The binder covers a mostly helical surface of a bacterial XRE family transcriptional regulator, where hydrophobic patches lie among charged side chains and exposed loops. It is an antibody Fv, whose residues are labeled heavy or light and numbered sequentially along each chain.

Target sequence: MAKCHISNTIRVLRFNHHEMTQQQLADLVGVTRQTIVAIENGKYSPSLELAFKISRVFNLGVEDIFSYTEEQEK

Starting design: VH: QVQLVQSGAEVKKPGASVKVSCKGSGYNFTEGFIHWVRQAPGQRLEWIGEILPLLNLIRYNQKFKGRVTLTVDISASTAYMELSSLRSEDTAVYYCARFGGGGGGIDIWGQGTLVTVSS VL: DVVMTQSPLSLPVTPGEPASISCRSSQSLLLGDILTLLNWYLQKPGQSPQLLIYGASNRASGVPDRFSGSGSGTDFTLKISRVEAEDVGVYYCMQDLQKPYTFGQGTKVEIK

Backbone model:
């Protein structure tokens, strides 16, 4: 059974948007910094609502930032 | 060190096209937006658009959409801005610029490329 | 487009004296009560623009502490506590909240 993952480019986008910190992004979207860290590192998939909130911070669509990929487990 | 180096000055006739290059070094080229900005003589700076090579993410100032094309050559770490159907009003210094990590703003600028459009 | 309006457009100064430049935006530059997306640039004669202030009030790396920025919402000020001869050039405010990014008209600072 393939394991499903949501990947993202949030770290790159934060850098290109005023070197925004994880804490600043967390404050903008109403979550903890730890949640942003976990999302960026692929440890936690955001809810659809949170994905939209993050995307609007960067004025991008959800699929511009987040990608669904399936990984094969060994 | 982070650097942006642009191609040399150009003289063009009305109706022609110009393609300005911007070579980046000292950073991960694919992960940084390259912004393009111009300044006509005696006028304010004017944002043209941006391209992020990693995602092929391109945004244009609507004023230039249809006449400007932003591209990259990742293997050469070089961004390009092409402006077509040139008019005398397009005479300006054209800059590429990016976030360089010295703060929270766009702080790394190329040296500028003078494009002169005259008959 | 967000309109950025600077005043004055010309500012003759005496070295050692303070200087102040105003910038007003046609809409708020505040993102989510967290970030104010207003920047100040200096373009010295014959040079590329140089970032002075980002986020309305944060000095960019290497910028002397005689430069300070303040303001919020739509009204912003750049101050130079003691103008030096090397500070001559054109100062621009710039917003990077909404695309297209837009600049003010510029304020030409020169020694009188």
């Amino acid at each position: 059974m393939a394991k499903c993952h949501i990947s993202n480019t949030i770290r790159v986008l934060r850098f290109n948007h005023h070197e925004m910190t994880q804490q600043q992004l967390a404050d903008l979207v109403g979550v903890t910094r730890q949640t942003i860290v976990a999302i960026e590192n692929g440890k936690y998939s955001p809810s659809l609502e949170l994905a939209f909130k993050i995307s609007r911070v960067f004025n991008l669509g959800v699929e511009d930032i987040f990608s669904y990929t399936e990984e094969q487990e060994k | 060190q982070v650097q942006l180096v642009q191609s040399g000055a150009e003289v063009k006739k009305p109706g022609a096209s110009v393609k300005v290059s911007c070579k980046g070094s000292g950073y991960n080229f694919t992960e940084g937006f390259i912004h393009w900005v111009r300044q006509a003589p005696g006028q304010r700076l004017e944002w043209i658009g941006e391209i992020l090579p990693l995602l092929n993410l391109i945004r244009y100032n609507q004023k230039f959409k249809g006449r400007v094309t932003l591209t990259v050559d990742i293997s050469a770490s070089t961004a390009y801005m092409e402006l077509s159907s040139l008019r005398s009003e397009d005479t300006a210094v054209y800059y590429c610029a990016r976030f360089g990590g010295g703060g929270g703003g766009i702080d790394i600028w190329g040296q500028g490329t003078l494009v002169t459009v005259s008959s | 487009d967000v309109v950025m309006t600077q005043s004055p457009l010309s500012l003759p100064v005496t070295p050692g004296e303070p200087a102040s430049i105003s910038c007003r935006s046609s809409q708020s530059l505040l993102l989510g009560d967290i970030l104010t997306l207003l920047n100040w640039y200096l373009q010295k004669p014959g040079q590329s623009p140089q970032l002075l202030i980002y986020g309305a009030s944060n000095r960019a790396s290497g910028v002397p502490d005689r430069f300070s920025g303040s303001g919020s919402g739509t009204d912003f000020t750049l101050k130079i506590s003691r103008v030096e001869a090397e500070d001559v050039g054109v100062y621009y405010c710039m917003q990077d909240l909404q695309k297209p990014y837009t600049f003010g008209q510029g304020t030409k600072v020169e020694i009188k």

All structures and outcomes here are computed predictions, untested by experiment. Each trial mutates the best design so far, called the incumbent, and is compared with it.

## Trial 1: Heavy 33 and 103

The predicted grip of the heavy Phe33Ser + heavy Gly103Tyr variant on the target loosens greatly. In the incumbent, heavy Phe33 rests against target Asn16 and makes a backbone hydrogen bond to it, while heavy Gly103 grazes target Glu19. The variant cannot be placed reliably, so contacts cannot show whether losing one ring or adding the other does the harm. The starting design stays.

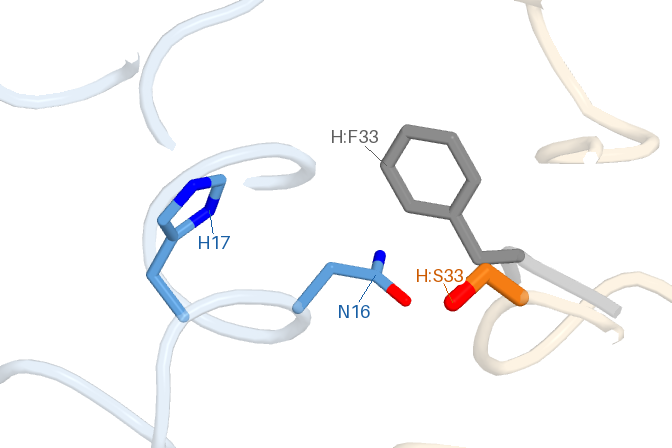
Heavy Phe33Ser is shown near target Asn16 and His17, with the old side chain gray, the new one orange and target residues blue. Each close-up shows one of several predicted models, with close polar atoms joined by dashes; only those that persist from model to model count as bonds in the text.

## Trial 2: Heavy 32 and 101

Relative to the incumbent, heavy Gly32Gln + heavy Gly101Asn is predicted to bind about the same. The glutamine lies against target Phe15, where glycine only brushed target Asn16, but heavy 101 loses its backbone hydrogen bond to target Glu19. Gain and loss may cancel, and neither mutation is kept.

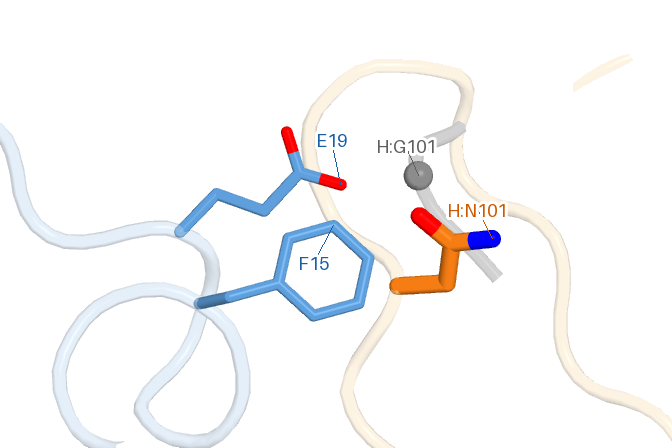
Heavy Gly101Asn appears with target Phe15 and Glu19.

## Trial 3: Heavy 55

For heavy Leu55Lys, predicted affinity improves over the incumbent. Leucine at this CDR-H2 position contacts target Thr9. Lysine preserves that contact, lies along target Asp64, and hydrogen bonds to target Ser67 and the backbone of target Glu63 and Asp64. Heavy Phe33, Leu54 and Leu57 also gain packing. A long side chain ending in an amine plausibly suits this acidic patch, although the benefit could also come from removing an awkwardly shaped leucine. The variant becomes the incumbent.

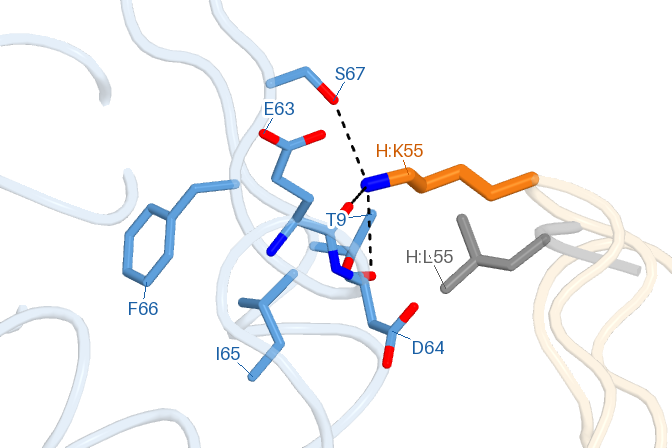
Heavy Leu55Lys is drawn with target Thr9 and Glu63 through Ser67.

## Trial 4: Heavy 32 and 99

Modeled next is heavy Gly32Phe + heavy Phe99Val, which appears to enhance binding. In CDR-H3, valine settles against target Asn16, which the incumbent's phenylalanine only skims. Heavy 32 hardly meets that asparagine before or after. Heavy Gly104 gains a backbone hydrogen bond to target His18, while heavy Leu54 leaves target Val12. The smaller valine may let the loop seat better, but the two effects cannot be separated. Both mutations are carried forward.

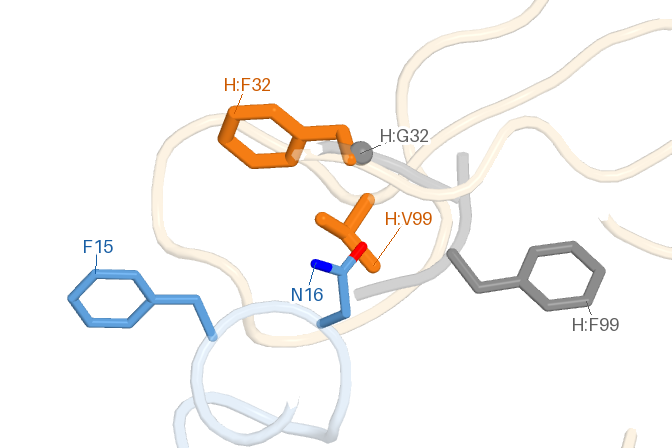
Heavy Gly32Phe + heavy Phe99Val is shown beside target Phe15 and Asn16.

## Trial 5: Light 55

The computed grip of the light Gly55Gln variant neither tightens nor loosens appreciably. This CDR-L2 position remains at the fringe of target His18, so the longer side chain seems to find little to do. Elsewhere, a CDR-H3 backbone hydrogen bond to target His18 gives way to one to target Glu19, and light Ile34 parts from target Asp27. Glycine stays.

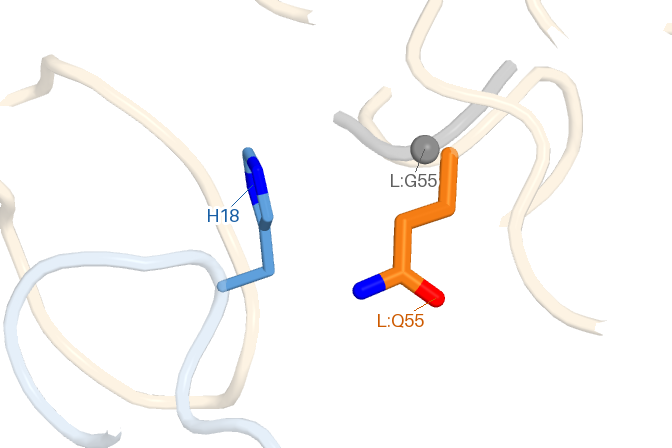
Light Gly55Gln appears with target His18.

## Trial 6: Heavy 55 and 103

Relative to the incumbent, heavy Lys55His + heavy Gly103Phe is expected to bind far worse. Histidine still contacts target Thr9 but makes none of lysine's hydrogen bonds. Phenylalanine, like the glycine it replaces, scarcely reaches target Glu19. Heavy Gly104 loses its bond to target His18, although light Leu37 gains contact with target His17. Either a poorly suited histidine or bulk in the glycine-rich CDR-H3 could be responsible. Both are discarded.

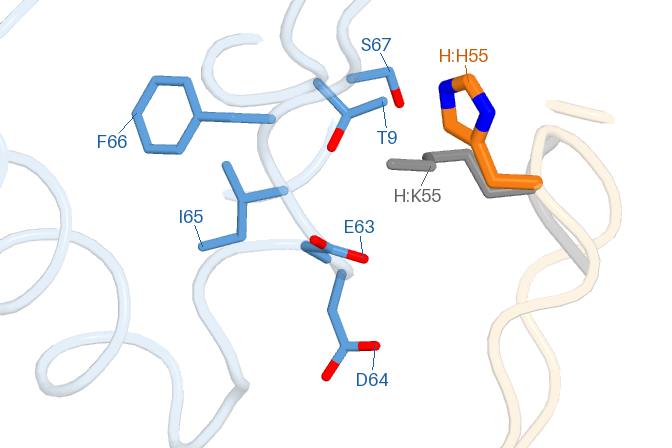
Heavy Lys55His is shown with target Thr9 and Glu63 through Ser67.

## Trial 7: Light 97 and 99

With light Leu97Asn + light Lys99Arg, computed affinity rises above the incumbent's. In CDR-L3, light 97 keeps its backbone hydrogen bond to target Asn59. Lysine only brushes target Phe58, whereas arginine hydrogen bonds to the backbone of target Phe58 and Asn59. A guanidinium group can donate to neighboring carbonyls at once, a plausible source of the gain, though asparagine may contribute. Heavy Gly104 loses its bond to target His18. Both mutations enter the incumbent.

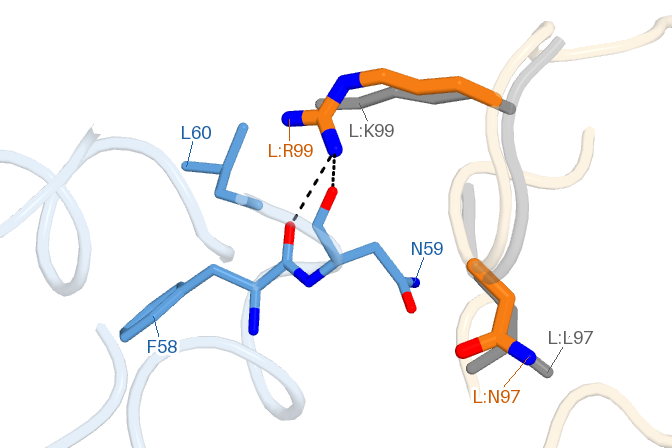
Light Leu97Asn + light Lys99Arg is drawn with target Phe58, Asn59 and Leu60.

## Trial 8: Light 34 and 35

The modeled grip of the light Ile34Tyr + light Leu35Trp variant is essentially unchanged. In CDR-L1, tyrosine covers target Gln24, Asp27 and Leu28 as isoleucine does, adding a hydrogen bond to the aspartate. Tryptophan extends leucine's contact with target Met20 to target His18 and Gln24. However, light Leu31 and Asp96 lose their packing against target Leu28 and His18, respectively, suggesting that the rings displace their neighbors. The incumbent stands.

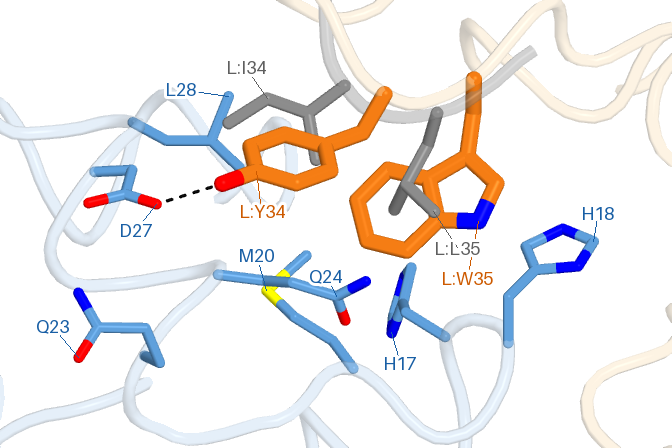
Light Ile34Tyr + light Leu35Trp appears with target His18, Met20, Gln24, Asp27 and Leu28.

## Trial 9: Heavy 105 and light 37

Compared with the incumbent, heavy Gly105Asp + light Leu37Tyr is predicted to bind worse. Glycine lightly touches target His18, but aspartate finds no lasting partner on the target. Tyrosine trades leucine's close fit against target His18 for glancing contacts with target His17, His18 and Met20. Heavy Lys55 also loses its bond to target Glu63. Poorer packing or an unpaired charge could explain the decline, and the pair is dropped.

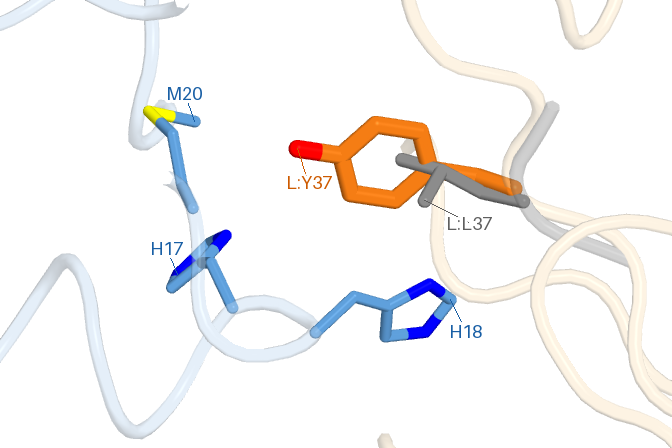
Light Leu37Tyr is shown with target His17, His18 and Met20.

## Trial 10: Heavy 103 and light 32

For heavy Gly103Glu + light Gly32Lys, predicted affinity falls far below the incumbent's. Heavy Gly103 now makes a backbone hydrogen bond to target His18. Glutamate loses it and lies against target Glu19, bringing like charges together. Lysine turns a marginal contact with target Leu28 into packing and a hydrogen bond to its backbone. Neither mutation is isolated, but three large losses share a replacement of heavy Gly103, suggesting that the loop needs glycine's small size or flexibility. Neither is kept.

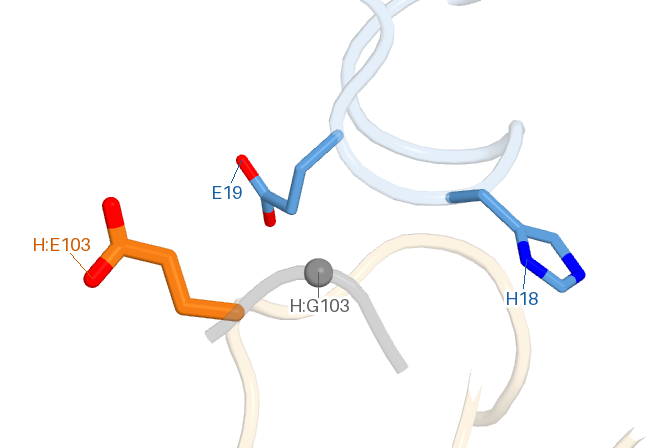
Heavy Gly103Glu is drawn beside target His18 and Glu19.

## Trial 11: Heavy 105

When heavy Gly105Ala is modeled, it appears to leave binding unaffected. Both residues only graze target His18, so this part of CDR-H3 seems to have room for a methyl group without profiting from it. The incumbent keeps glycine.

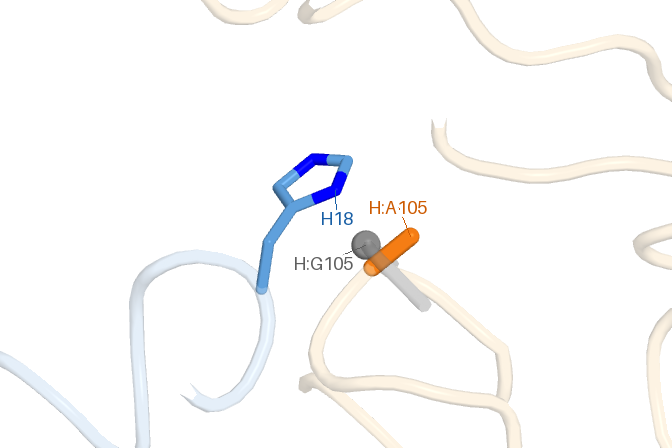
Heavy Gly105Ala appears beside target His18.

## Trial 12: Light 96 and 99

The predicted grip of the light Asp96Leu + light Arg99Met variant loosens. Leucine still rests on target His18 but cannot form aspartate's hydrogen bond. Methionine, with no side-chain donor, loses arginine's bonds to the backbone of target Phe58 and Asn59 and makes no stable contact. Heavy Arg59 takes over those bonds but gives up its salt bridge to target Asp64, and light Asn97 loses its bond to target Asn59. This polar network seems poorly served by hydrophobic replacements, and the pair is rejected.

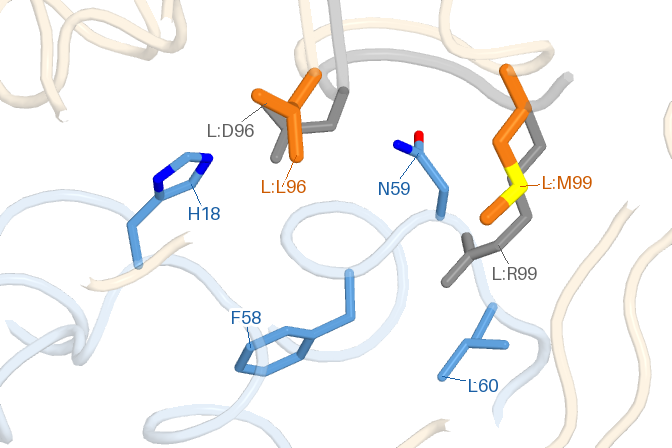
Light Asp96Leu + light Arg99Met is shown with target His18, Phe58, Asn59 and Leu60.

## Trial 13: Light 37

Relative to the incumbent, light Leu37Ile is expected to bind about the same. Both isomers sit against target His18, consistent with a site that accepts a medium aliphatic side chain. Light Asp96 loses its hydrogen bond to that histidine, while light Arg99 gains one to target His17 and heavy Phe32 meets target Phe15. Leucine remains.

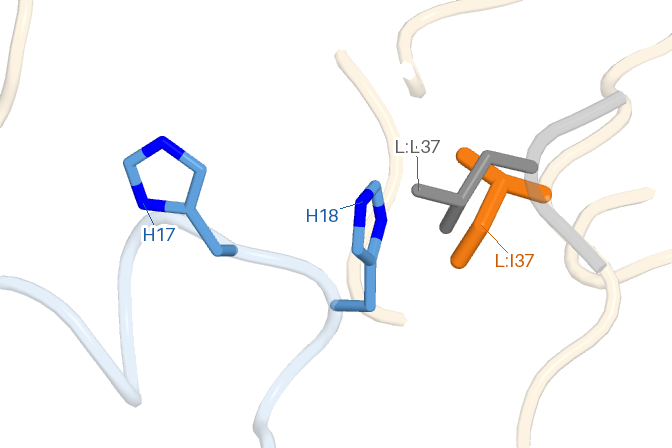
Light Leu37Ile is drawn with target His17 and His18.

## Trial 14: Heavy 55

With heavy Lys55Ile, the incumbent's predicted affinity is roughly retained. Isoleucine contacts only target Thr9, giving up lysine's interactions with target Glu63, Asp64 and Ser67. Those hydrogen bonds therefore seem dispensable in this background, and the contacts do not explain why isoleucine matches lysine when leucine falls short. Lysine stays.

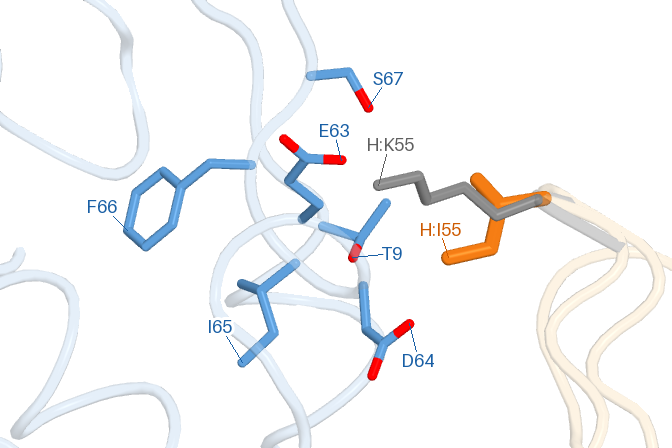
Heavy Lys55Ile appears with target Thr9 and Glu63 through Ser67.

## Trial 15: Heavy 31 and 52

Modeled here is heavy Glu31Asp + heavy Leu52Phe, which appears to impair binding. In CDR-H1, aspartate keeps the contact with target Val12 and the backbone hydrogen bond to target Asn16, but loses the salt bridge to target Arg11, probably because it is one methylene shorter. Phenylalanine rests on target Val12 as leucine does. Heavy Arg59 leaves target Leu60, and heavy Phe32 meets target Phe15. The missing salt bridge is a likely cause, though added bulk may matter too. Neither mutation is kept.

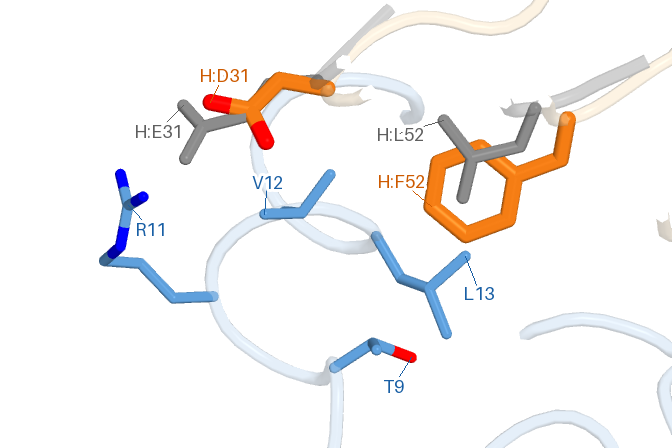
Heavy Glu31Asp + heavy Leu52Phe is shown with target Thr9, Arg11, Val12 and Leu13.

## The resulting design

The best design carries heavy Gly32Phe + Leu55Lys + Phe99Val and light Leu97Asn + Lys99Arg. It is predicted to bind far better than the start, and its interface is modeled with confidence.

Final design: VH: QVQLVQSGAEVKKPGASVKVSCKGSGYNFTEFFIHWVRQAPGQRLEWIGEILPLKNLIRYNQKFKGRVTLTVDISASTAYMELSSLRSEDTAVYYCARVGGGGGGIDIWGQGTLVTVSS VL: DVVMTQSPLSLPVTPGEPASISCRSSQSLLLGDILTLLNWYLQKPGQSPQLLIYGASNRASGVPDRFSGSGSGTDFTLKISRVEAEDVGVYYCMQDNQRPYTFGQGTKVEIK

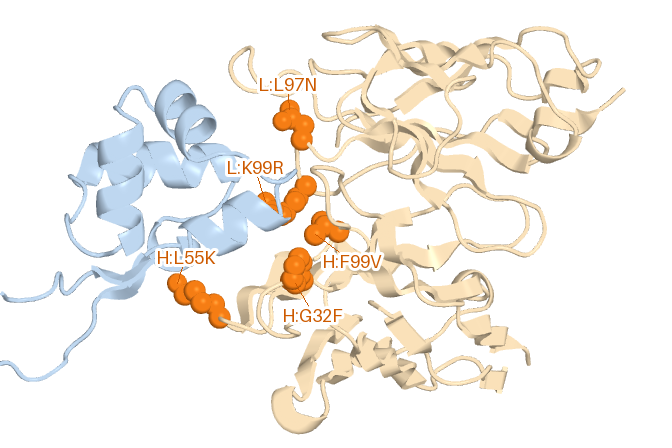
The whole final complex shows the target in pale blue, the binder in pale orange and side chains that differ from the start as orange spheres.

On the heavy chain, the predictions favor Glu31 to reach target Arg11, an aromatic Phe33 over target Leu13 and Asn16, and compact Val99, tested only together with Phe32. In CDR-H2, leucines cover target Thr9, Val12 and Leu60, while heavy Arg59 pairs with target Asp64. Heavy 55 accepts lysine or isoleucine. CDR-H3 meets target His18 and Glu19 through its backbone, and heavy 103 is best left as glycine.

On the light chain, aliphatic side chains suffice along target Met20 through Leu28, where larger rings bring no predicted gain. Target His18 is well served by leucine or isoleucine at light 37 alongside light Asp96, and the backbone of target Phe58 and Asn59 by a donor such as light Arg99.

The predictions argue against bulk at heavy 103, a shorter acid at heavy 31, serine at heavy 33, aspartate at heavy 105, tyrosine at light 37 and hydrophobic replacements at light 96 and 99, although each warning rests on paired mutations.